# Side-chain substitutions in a minibinder against a glycolipid transfer protein-like target

The binder covers a largely helical surface of a glycolipid transfer protein-like protein from Comatulida. One stretch of this surface exposes aromatic and aliphatic side chains alongside lysines, and a neighbouring region mixes nonpolar residues with aspartates. The binder has 81 residues and three helices, with a loop between the second and third that also meets the target. All structures and binding effects here are computed, not measured, and may be mistaken.

Target sequence: MTTFYGSLQHNYEPKREDNDICTVPFLEATKDSIIGLLDVIGPTAFAIVKSDVSGNIQKLYLKYESDKERFITLGAMLDEEKEANKSWAKNSATDALLWLNRGLGFICSFIRNVLDTTSADKILESCMTRAYESSLKEFHGWMAQKLTSLTFKALPYREGFISSLSNGAPEEQFLDELRAYHQLLELHVQTIDKLFIDRDLDLKHC

Starting binder sequence: GQEERDRLARRLLRRIMELWDQLDRIAEEYRRTGDEALAREFLRKLAEVQALYMQYVRARGSDGPFRKLPNPEEDYEEYKQ

Backbone model:
Amino acid sequence: MTTFYGSLQHNYEPKREDNDICTVPFLEATKDSIIGLLDVIGPTAFAIVKSDVSGNIQKLYLKYESDKERFITLGAMLDEEKEANKSWAKNSATDALLWLNRGLGFICSFIRNVLDTTSADKILESCMTRAYESSLKEFHGWMAQKLTSLTFKALPYREGFISSLSNGAPEEQFLDELRAYHQLLELHVQTIDKLFIDRDLDLKHC
Amino acid sequence: GQEERDRLARRLLRRIMELWDQLDRIAEEYRRTGDEALAREFLRKLAEVQALYMQYVRARGSDGPFRKLPNPEEDYEEYKQ
Repeated sequence: MTTFYGSLQHNYEPKREDNDICTVPFLEATKDSIIGLLDVIGPTAFAIVKSDVSGNIQKLYLKYESDKERFITLGAMLDEEKEANKSWAKNSATDALLWLNRGLGFICSFIRNVLDTTSADKILESCMTRAYESSLKEFHGWMAQKLTSLTFKALPYREGFISSLSNGAPEEQFLDELRAYHQLLELHVQTIDKLFIDRDLDLKHC
Repeated sequence: GQEERDRLARRLLRRIMELWDQLDRIAEEYRRTGDEALAREFLRKLAEVQALYMQYVRARGSDGPFRKLPNPEEDYEEYKQ
């Protein structure tokens, strides 16, 4: 049987030599894998998170569409906006990518927690809460923090999470595929961080 | 204009706060009883509070649900009155 991860039409690409990321493959992988994950584990609960992720993806697509040859890579978008002194302008690709990557980092940390957790860890709420506290919480205001905590209460148990994504495949096969996916996601989160750092773009911008 | 958006934001905040209290109570009772009707009620109310929150975000002029909001503490203090 094909798991959620085994069935992805678009997945994150392996590492490039130039420490950059191809725009369209990245956006397609993020849409299929991140929005797809949220739809499986909590389609109602994560509606706001999905809206934020989708909005940032759309802003990046619009930037790409404005000059497809120039914006083949994410680094090129950041460079153009920095040269134009528009990195933090309204609806910039830089701002959209920063917020998107904060979300990806959160999901990356969550998956790490799931992979490190024995079956005795009773609820994904704990895995999500720890990931949130170590990644996104510092960037959220108190209303967003409260809403997020309520969302996590709607998560399935770990066994339900695995069951929903494995589609009848053996658990060991699912966990191997999740681990491989996590490595690709982590690589992209780290690469995007480096794109910002190398350009002196503030990762803590609000 | 701005006065209309401010009134809407405060009304939305009042309703959001009421739903948050209800959601906390429903979640606690669900964990104690295992009643699946409570789980369904939780999800319905969560969807409602999310919709109201998105309206609040728009009323306050933010570009997204997680960007900084102007003056949420001021709206909260007026709700308490």

Each mutant is built on and compared with the reference, the highest-ranking design up to that point. The starting binder is the first reference.

## The binder's loop

The Phe66→Tyr mutant ranks about level with the reference, and the substitution is not kept. The binder's Phe66 sits in a mostly nonpolar pocket formed by target Ile48, Val49, Asp52, Trp99, His140 and Ala144. Tyrosine contacts the same residues, which suggests that the ring does the work and the added hydroxyl is merely tolerated.

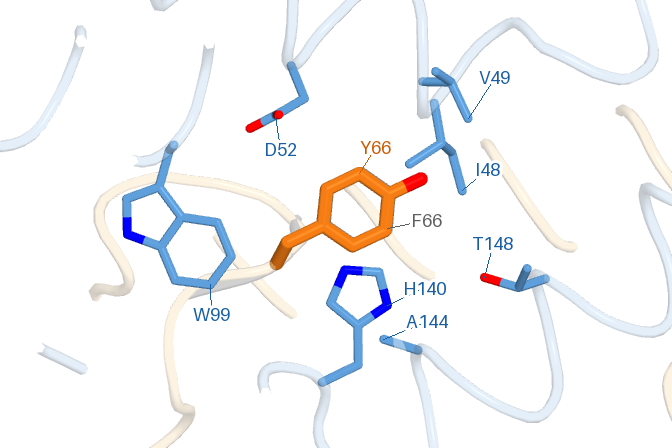
Phe66→Tyr among target Ile48, Val49, Asp52, Trp99, His140 and Ala144, with the old side chain in gray, the new one in orange and target residues in blue. In every panel, a dashed line is a polar contact in that particular model; the text goes by what most predictions agree on, which may be fewer bonds.

Combining Leu46→Met, Pro65→Val and Phe66→Val gives a mutant that is predicted to bind far more weakly and is discarded. Val66 no longer reaches target Ile48, Val49 or Ala144, and Val65 also loses Ile48. Nearby, the binder's Arg67 gives up its salt bridge to target Asp52 and its hydrogen bond to Asn56. On helix 2, Met46 contacts target Leu150 and Thr151 in place of Ala45. An underfilled pocket and a loop deprived of proline's rigidity are plausible causes, although the three substitutions cannot be separated.

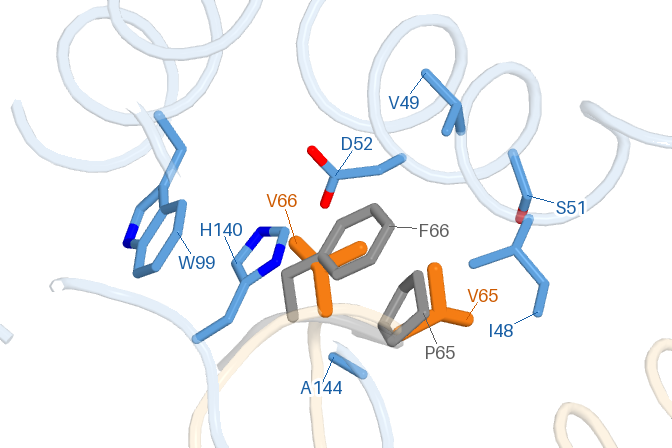
Phe66→Val and Pro65→Val beside target Ile48, Val49, Asp52, Trp99 and His140.

## The margins of the interface

Glu73→Arg leaves the ranking essentially unchanged, so the reference stands. Glu73, on binder helix 3, only grazes target Trp142, and arginine forms no lasting contact. The binder's Val49 gains a contact with target Leu147, without evident benefit. Reversing the charge seems to matter little where neither side chain has a charged partner on the target.

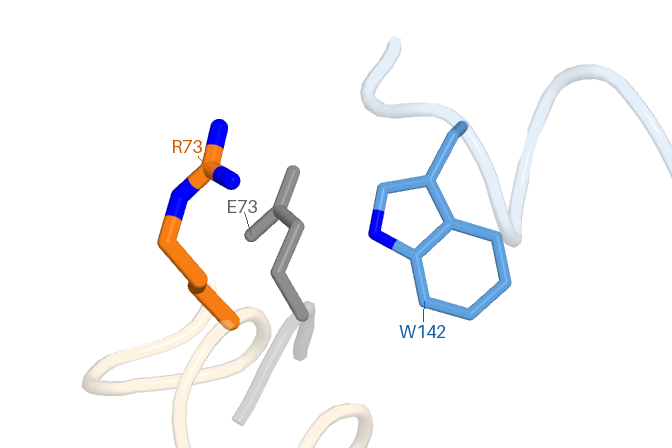
Glu73→Arg near target Trp142.

Leu69→Arg also ranks about the same as the reference and is not retained. This loop leucine has only a marginal contact with target Met143, which arginine does not maintain, while the binder's Leu13 picks up target Trp142. Leu69 probably buries too little against the target for its loss to register.

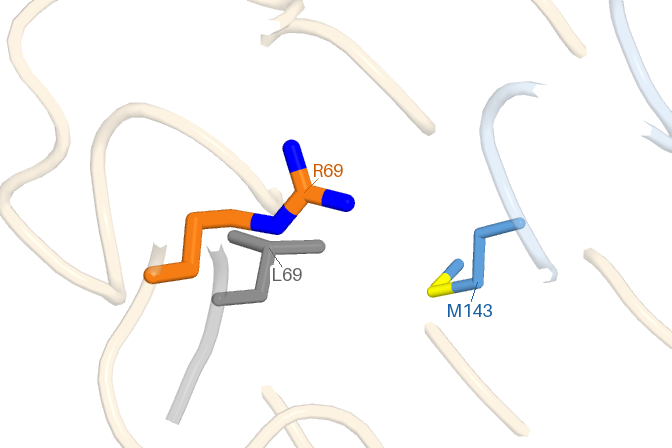
Leu69→Arg near target Met143.

With Leu43→Arg, predicted binding is much as before, and the reference again stays. Leu43, on binder helix 2, brushes target Thr44 and Ala154, and arginine brushes only Thr44. The position appears exposed enough to accept a charge, but the charge finds no partner.

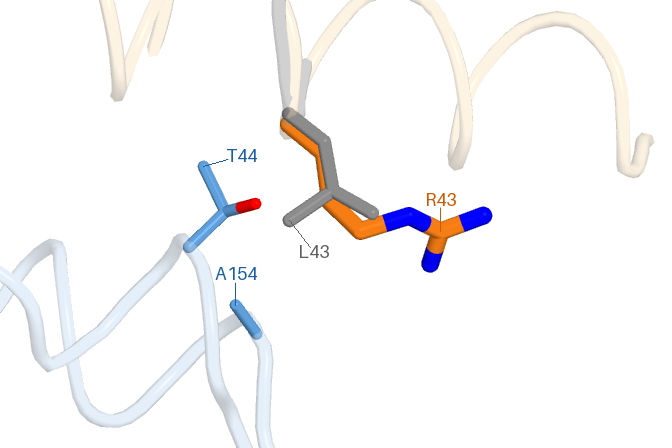
Leu43→Arg near target Thr44 and Ala154.

## Helix 1 and the surrounding positions

The mutant carrying Ile16→Leu, Trp20→Asp and Asp24→Phe ranks worse and is set aside. In the reference, the binder's Trp20 lies across target Trp142, Met143, Lys146 and Leu150, and Asp24 forms a salt bridge with Lys146. Asp20 takes over that salt bridge but loses the other residues, while Phe24 only skims target Lys153. Leu16 settles more closely against target Met143 and Lys146. The likely net effect is that the ion pair moves while a broad nonpolar contact is lost.

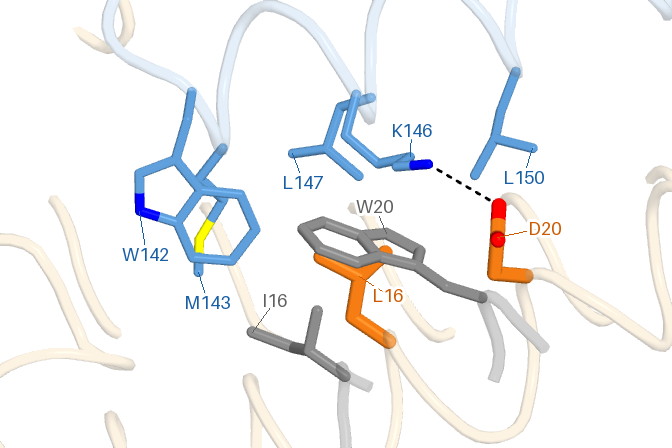
Trp20→Asp and Ile16→Leu against target Trp142, Met143, Lys146, Leu147 and Leu150.

Trp20→Phe on its own is predicted to bind more tightly, and this mutant becomes the reference. Phenylalanine keeps the contacts with target Trp142, Lys146 and Leu150 and exchanges Met143 for Leu147. Its smaller, wholly nonpolar ring may sit more snugly between the two leucines and the hydrocarbon stem of the lysine. Because nothing else is substituted, the gain can be assigned to this position.

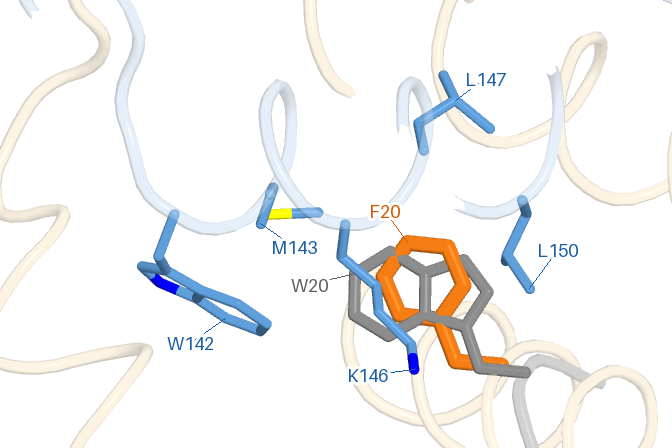
Trp20→Phe against target Trp142, Met143, Lys146, Leu147 and Leu150.

Asn71→Gly makes no appreciable difference to the ranking and is not carried forward. Neither residue at this position on binder helix 3 stays in contact with the target. Glycine generally destabilizes helices, but no such cost is apparent here.

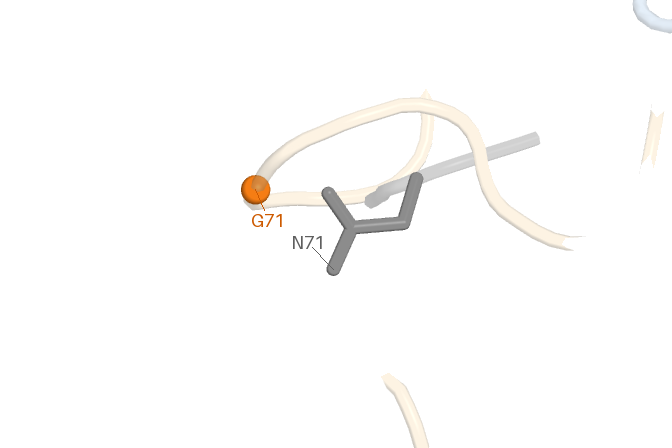
Asn71→Gly, with the old binder superimposed on the new pose and no target residue near enough to be drawn.

Together, Phe20→Tyr, Asp24→Trp and Arg67→His rank below the reference, which is retained. Tyr20 holds target Lys146 and Leu150 but loses Trp142 and Leu147. Trp24 gives up the salt bridge to Lys146 for a glancing contact with Leu150. In the loop, His67 still rests against target Trp99 and hydrogen-bonds to it and to Asp95. However, it lacks arginine's salt bridges to target Asp52 and Asp95 and its hydrogen bond to Asn56.

Histidine is shorter and mostly neutral, so it probably suits this acidic site less well, even though it removes a positive charge close to target Lys59. The lost ion pairs and the altered ring at position 20 could each contribute.

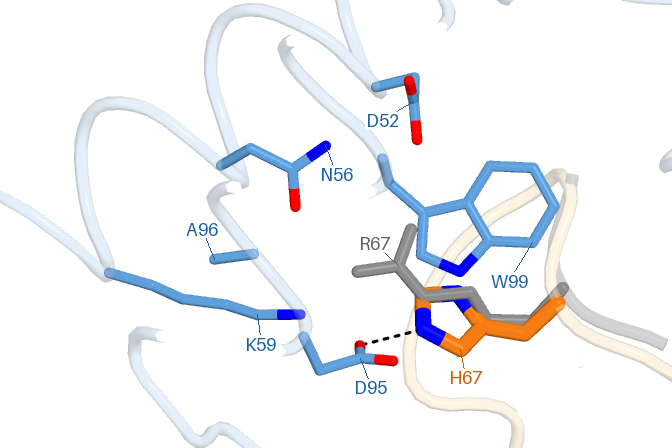
Arg67→His among target Asp52, Asn56, Lys59, Asp95 and Trp99.

Predicted binding is much weaker with Leu13→Val, Phe20→Glu and Asp63→Gln, and none of them is kept. Glu20 lies against target Lys146 and Leu150 without forming a salt bridge, and it loses Trp142 and Leu147. Val13 still contacts target Met143. In the loop, Gln63 trades the salt bridge with target Lys90 for backbone-mediated hydrogen bonds to Lys59 and Asn91. An unpaired carboxylate on a nonpolar surface is a likely penalty, although the other substitutions may share the cost.

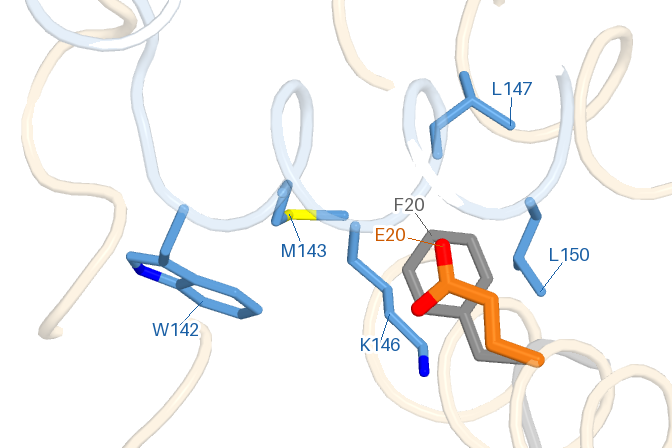
Phe20→Glu against target Trp142, Met143, Lys146, Leu147 and Leu150.

The mutant with Leu13→Phe, Pro72→Ala and Glu77→Ala ranks better and takes over as the reference, retaining Phe20. Leu13 contacts target Met143, whereas the larger Phe13 spans both Met143 and Trp142. The binder's Phe20 meanwhile loses its contact with Trp142. On helix 3, Ala72 only lightly touches target Trp142 and Met143, and position 77 remains out of contact. An aromatic ring against tryptophan and methionine offers the most direct explanation, but the alanines could also help by favoring the helix, and no mutant isolates either effect.

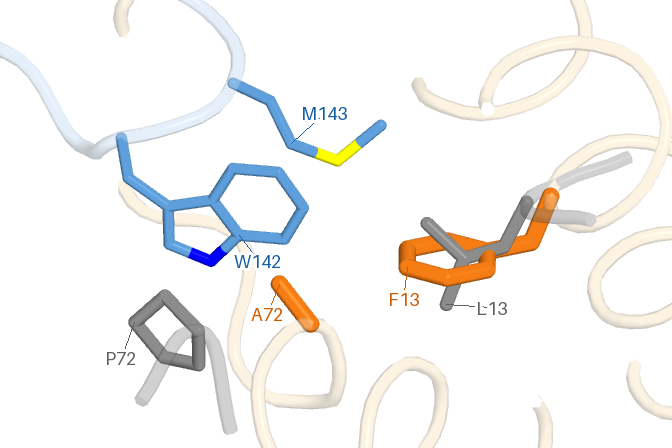
Leu13→Phe and Pro72→Ala beside target Trp142 and Met143.

## Contacts across the helical face

Arg31→Glu, Leu46→Val and Glu73→Lys yield a mutant that is predicted to bind more weakly and is dropped. The binder's Leu46 rests against target Ala45, while the shorter Val46 only just reaches Ala45 and Thr151. Positions 31 and 73 lose their faint contacts with target Lys122 and Trp142, respectively. New hydrogen bonds from the binder's Gln50 to the backbone of target Ala47 and Ile48 do not compensate. Since Glu73→Arg is neutral, position 73 seems a less likely cause than valine's short reach and poor helix propensity, though Arg31→Glu cannot be excluded.

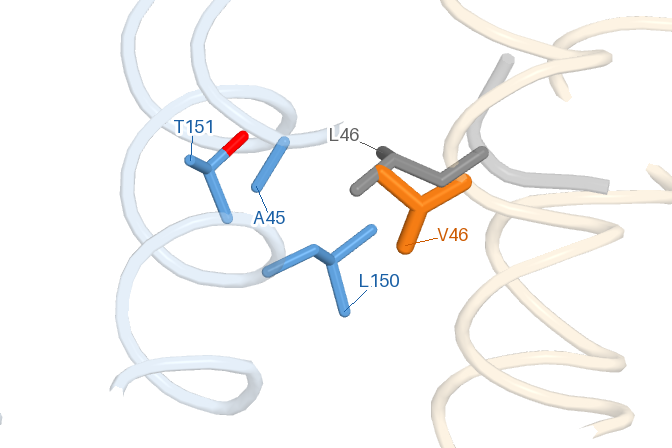
Leu46→Val near target Ala45, Leu150 and Thr151.

Gln81→Arg ranks on a par with the reference and is not adopted. The binder's C-terminal residue has no persistent target contact in either form. Its Tyr53 gains a contact with target Ile48, but this has no evident effect on the ranking.

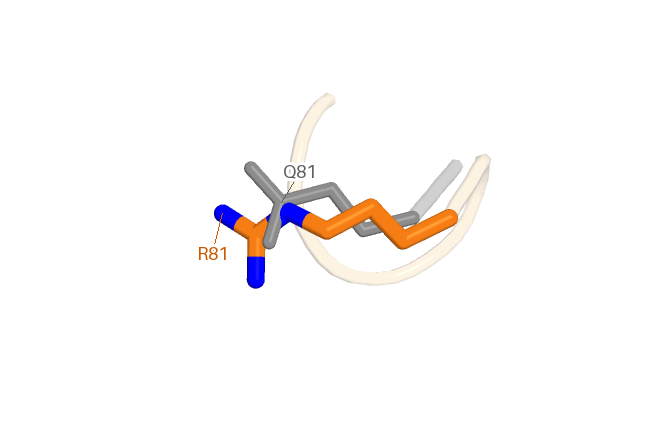
Gln81→Arg, with no target residue close enough to be shown.

The combination of Phe13→Ala, Phe20→Met and Leu23→Phe ranks far worse, leaving the reference in place. Ala13 loses target Trp142 and scarcely reaches Met143. Met20 keeps target Lys146 and Leu147 but loses Leu150, which Phe23 contacts just as Leu23 does. The salt bridge from the binder's Asp24 to target Lys146 also disappears. Helix 2 gains contacts with target Ile48, Leu147 and Thr151, yet these apparently cannot offset the removal of the two rings at positions 13 and 20.

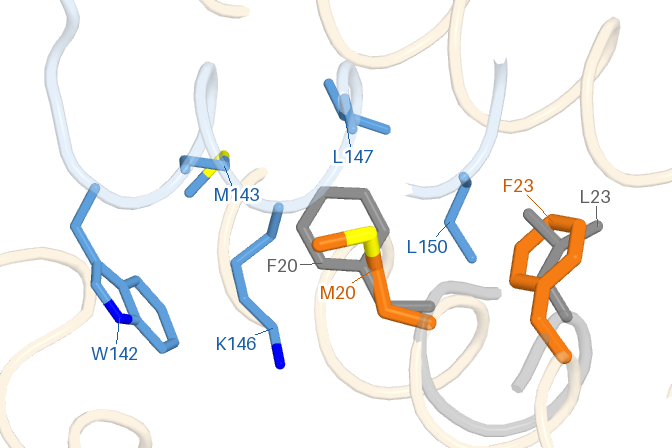
Phe20→Met and Leu23→Phe against target Trp142, Met143, Lys146, Leu147 and Leu150.

Gln50→Ser is predicted to bind about as tightly as the reference and does not replace it. Serine on binder helix 2 keeps the contact with target Ile48 but lacks glutamine's hydrogen bond to the backbone of Ala45. That bond may add little because both partners can hydrogen-bond to water instead.

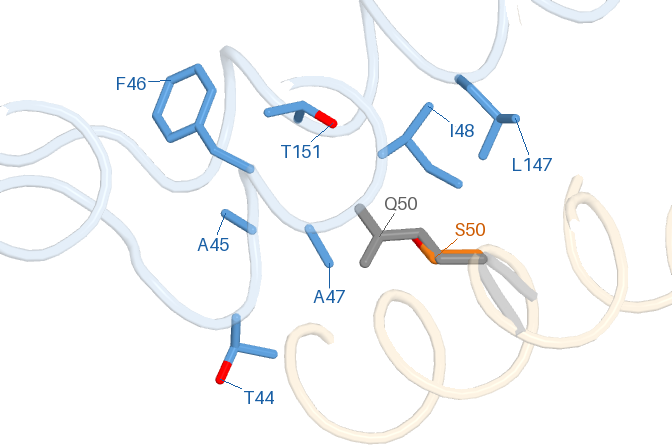
Gln50→Ser near target Thr44, Ala45, Ala47, Ile48, Leu147 and Thr151.

## The complete interface

The best design overall carries Leu13→Phe, Trp20→Phe, Pro72→Ala and Glu77→Ala, and it ranks far better than the starting binder.

Final binder sequence: GQEERDRLARRLFRRIMELFDQLDRIAEEYRRTGDEALAREFLRKLAEVQALYMQYVRARGSDGPFRKLPNAEEDYAEYKQ

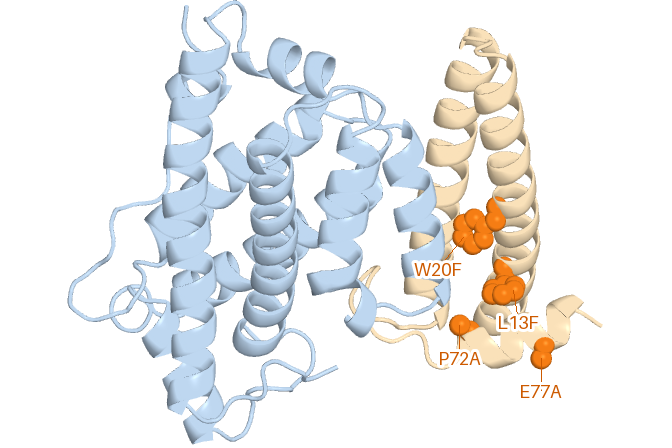
The final complex, with the target in pale blue, the binder in pale orange and side chains that differ from the start as orange spheres.

The predictions favor nonpolar coverage of the target helix from Trp142 to Leu150. Phenylalanine at binder position 20 has the clearest support, lying against target Lys146, Leu147 and Leu150. Phenylalanine at position 13, which covers target Trp142 and Met143, is supported only in combination with the two alanines. The binder's Ile16, Met17, Leu23, Phe42, Tyr53, Tyr56 and Tyr76 complete this surface, and its Asp24 pairs with target Lys146.

In the loop, the predictions favor an aromatic ring at position 66, either phenylalanine or tyrosine, in the pocket around target Ile48 and Trp99. They are also consistent with keeping the binder's Pro65 beside it, Arg67 for target Asp52 and Asp95, and Leu46 against target Ala45. Binder positions 43, 50, 69, 71, 73 and 81 each tolerate the single substitution tested, without gain.

Judging from mutants with several substitutions, the changes to avoid are acidic residues at binder position 20, small side chains at 13, 46 or 66, and replacements that break the salt bridges of Asp24 and Arg67.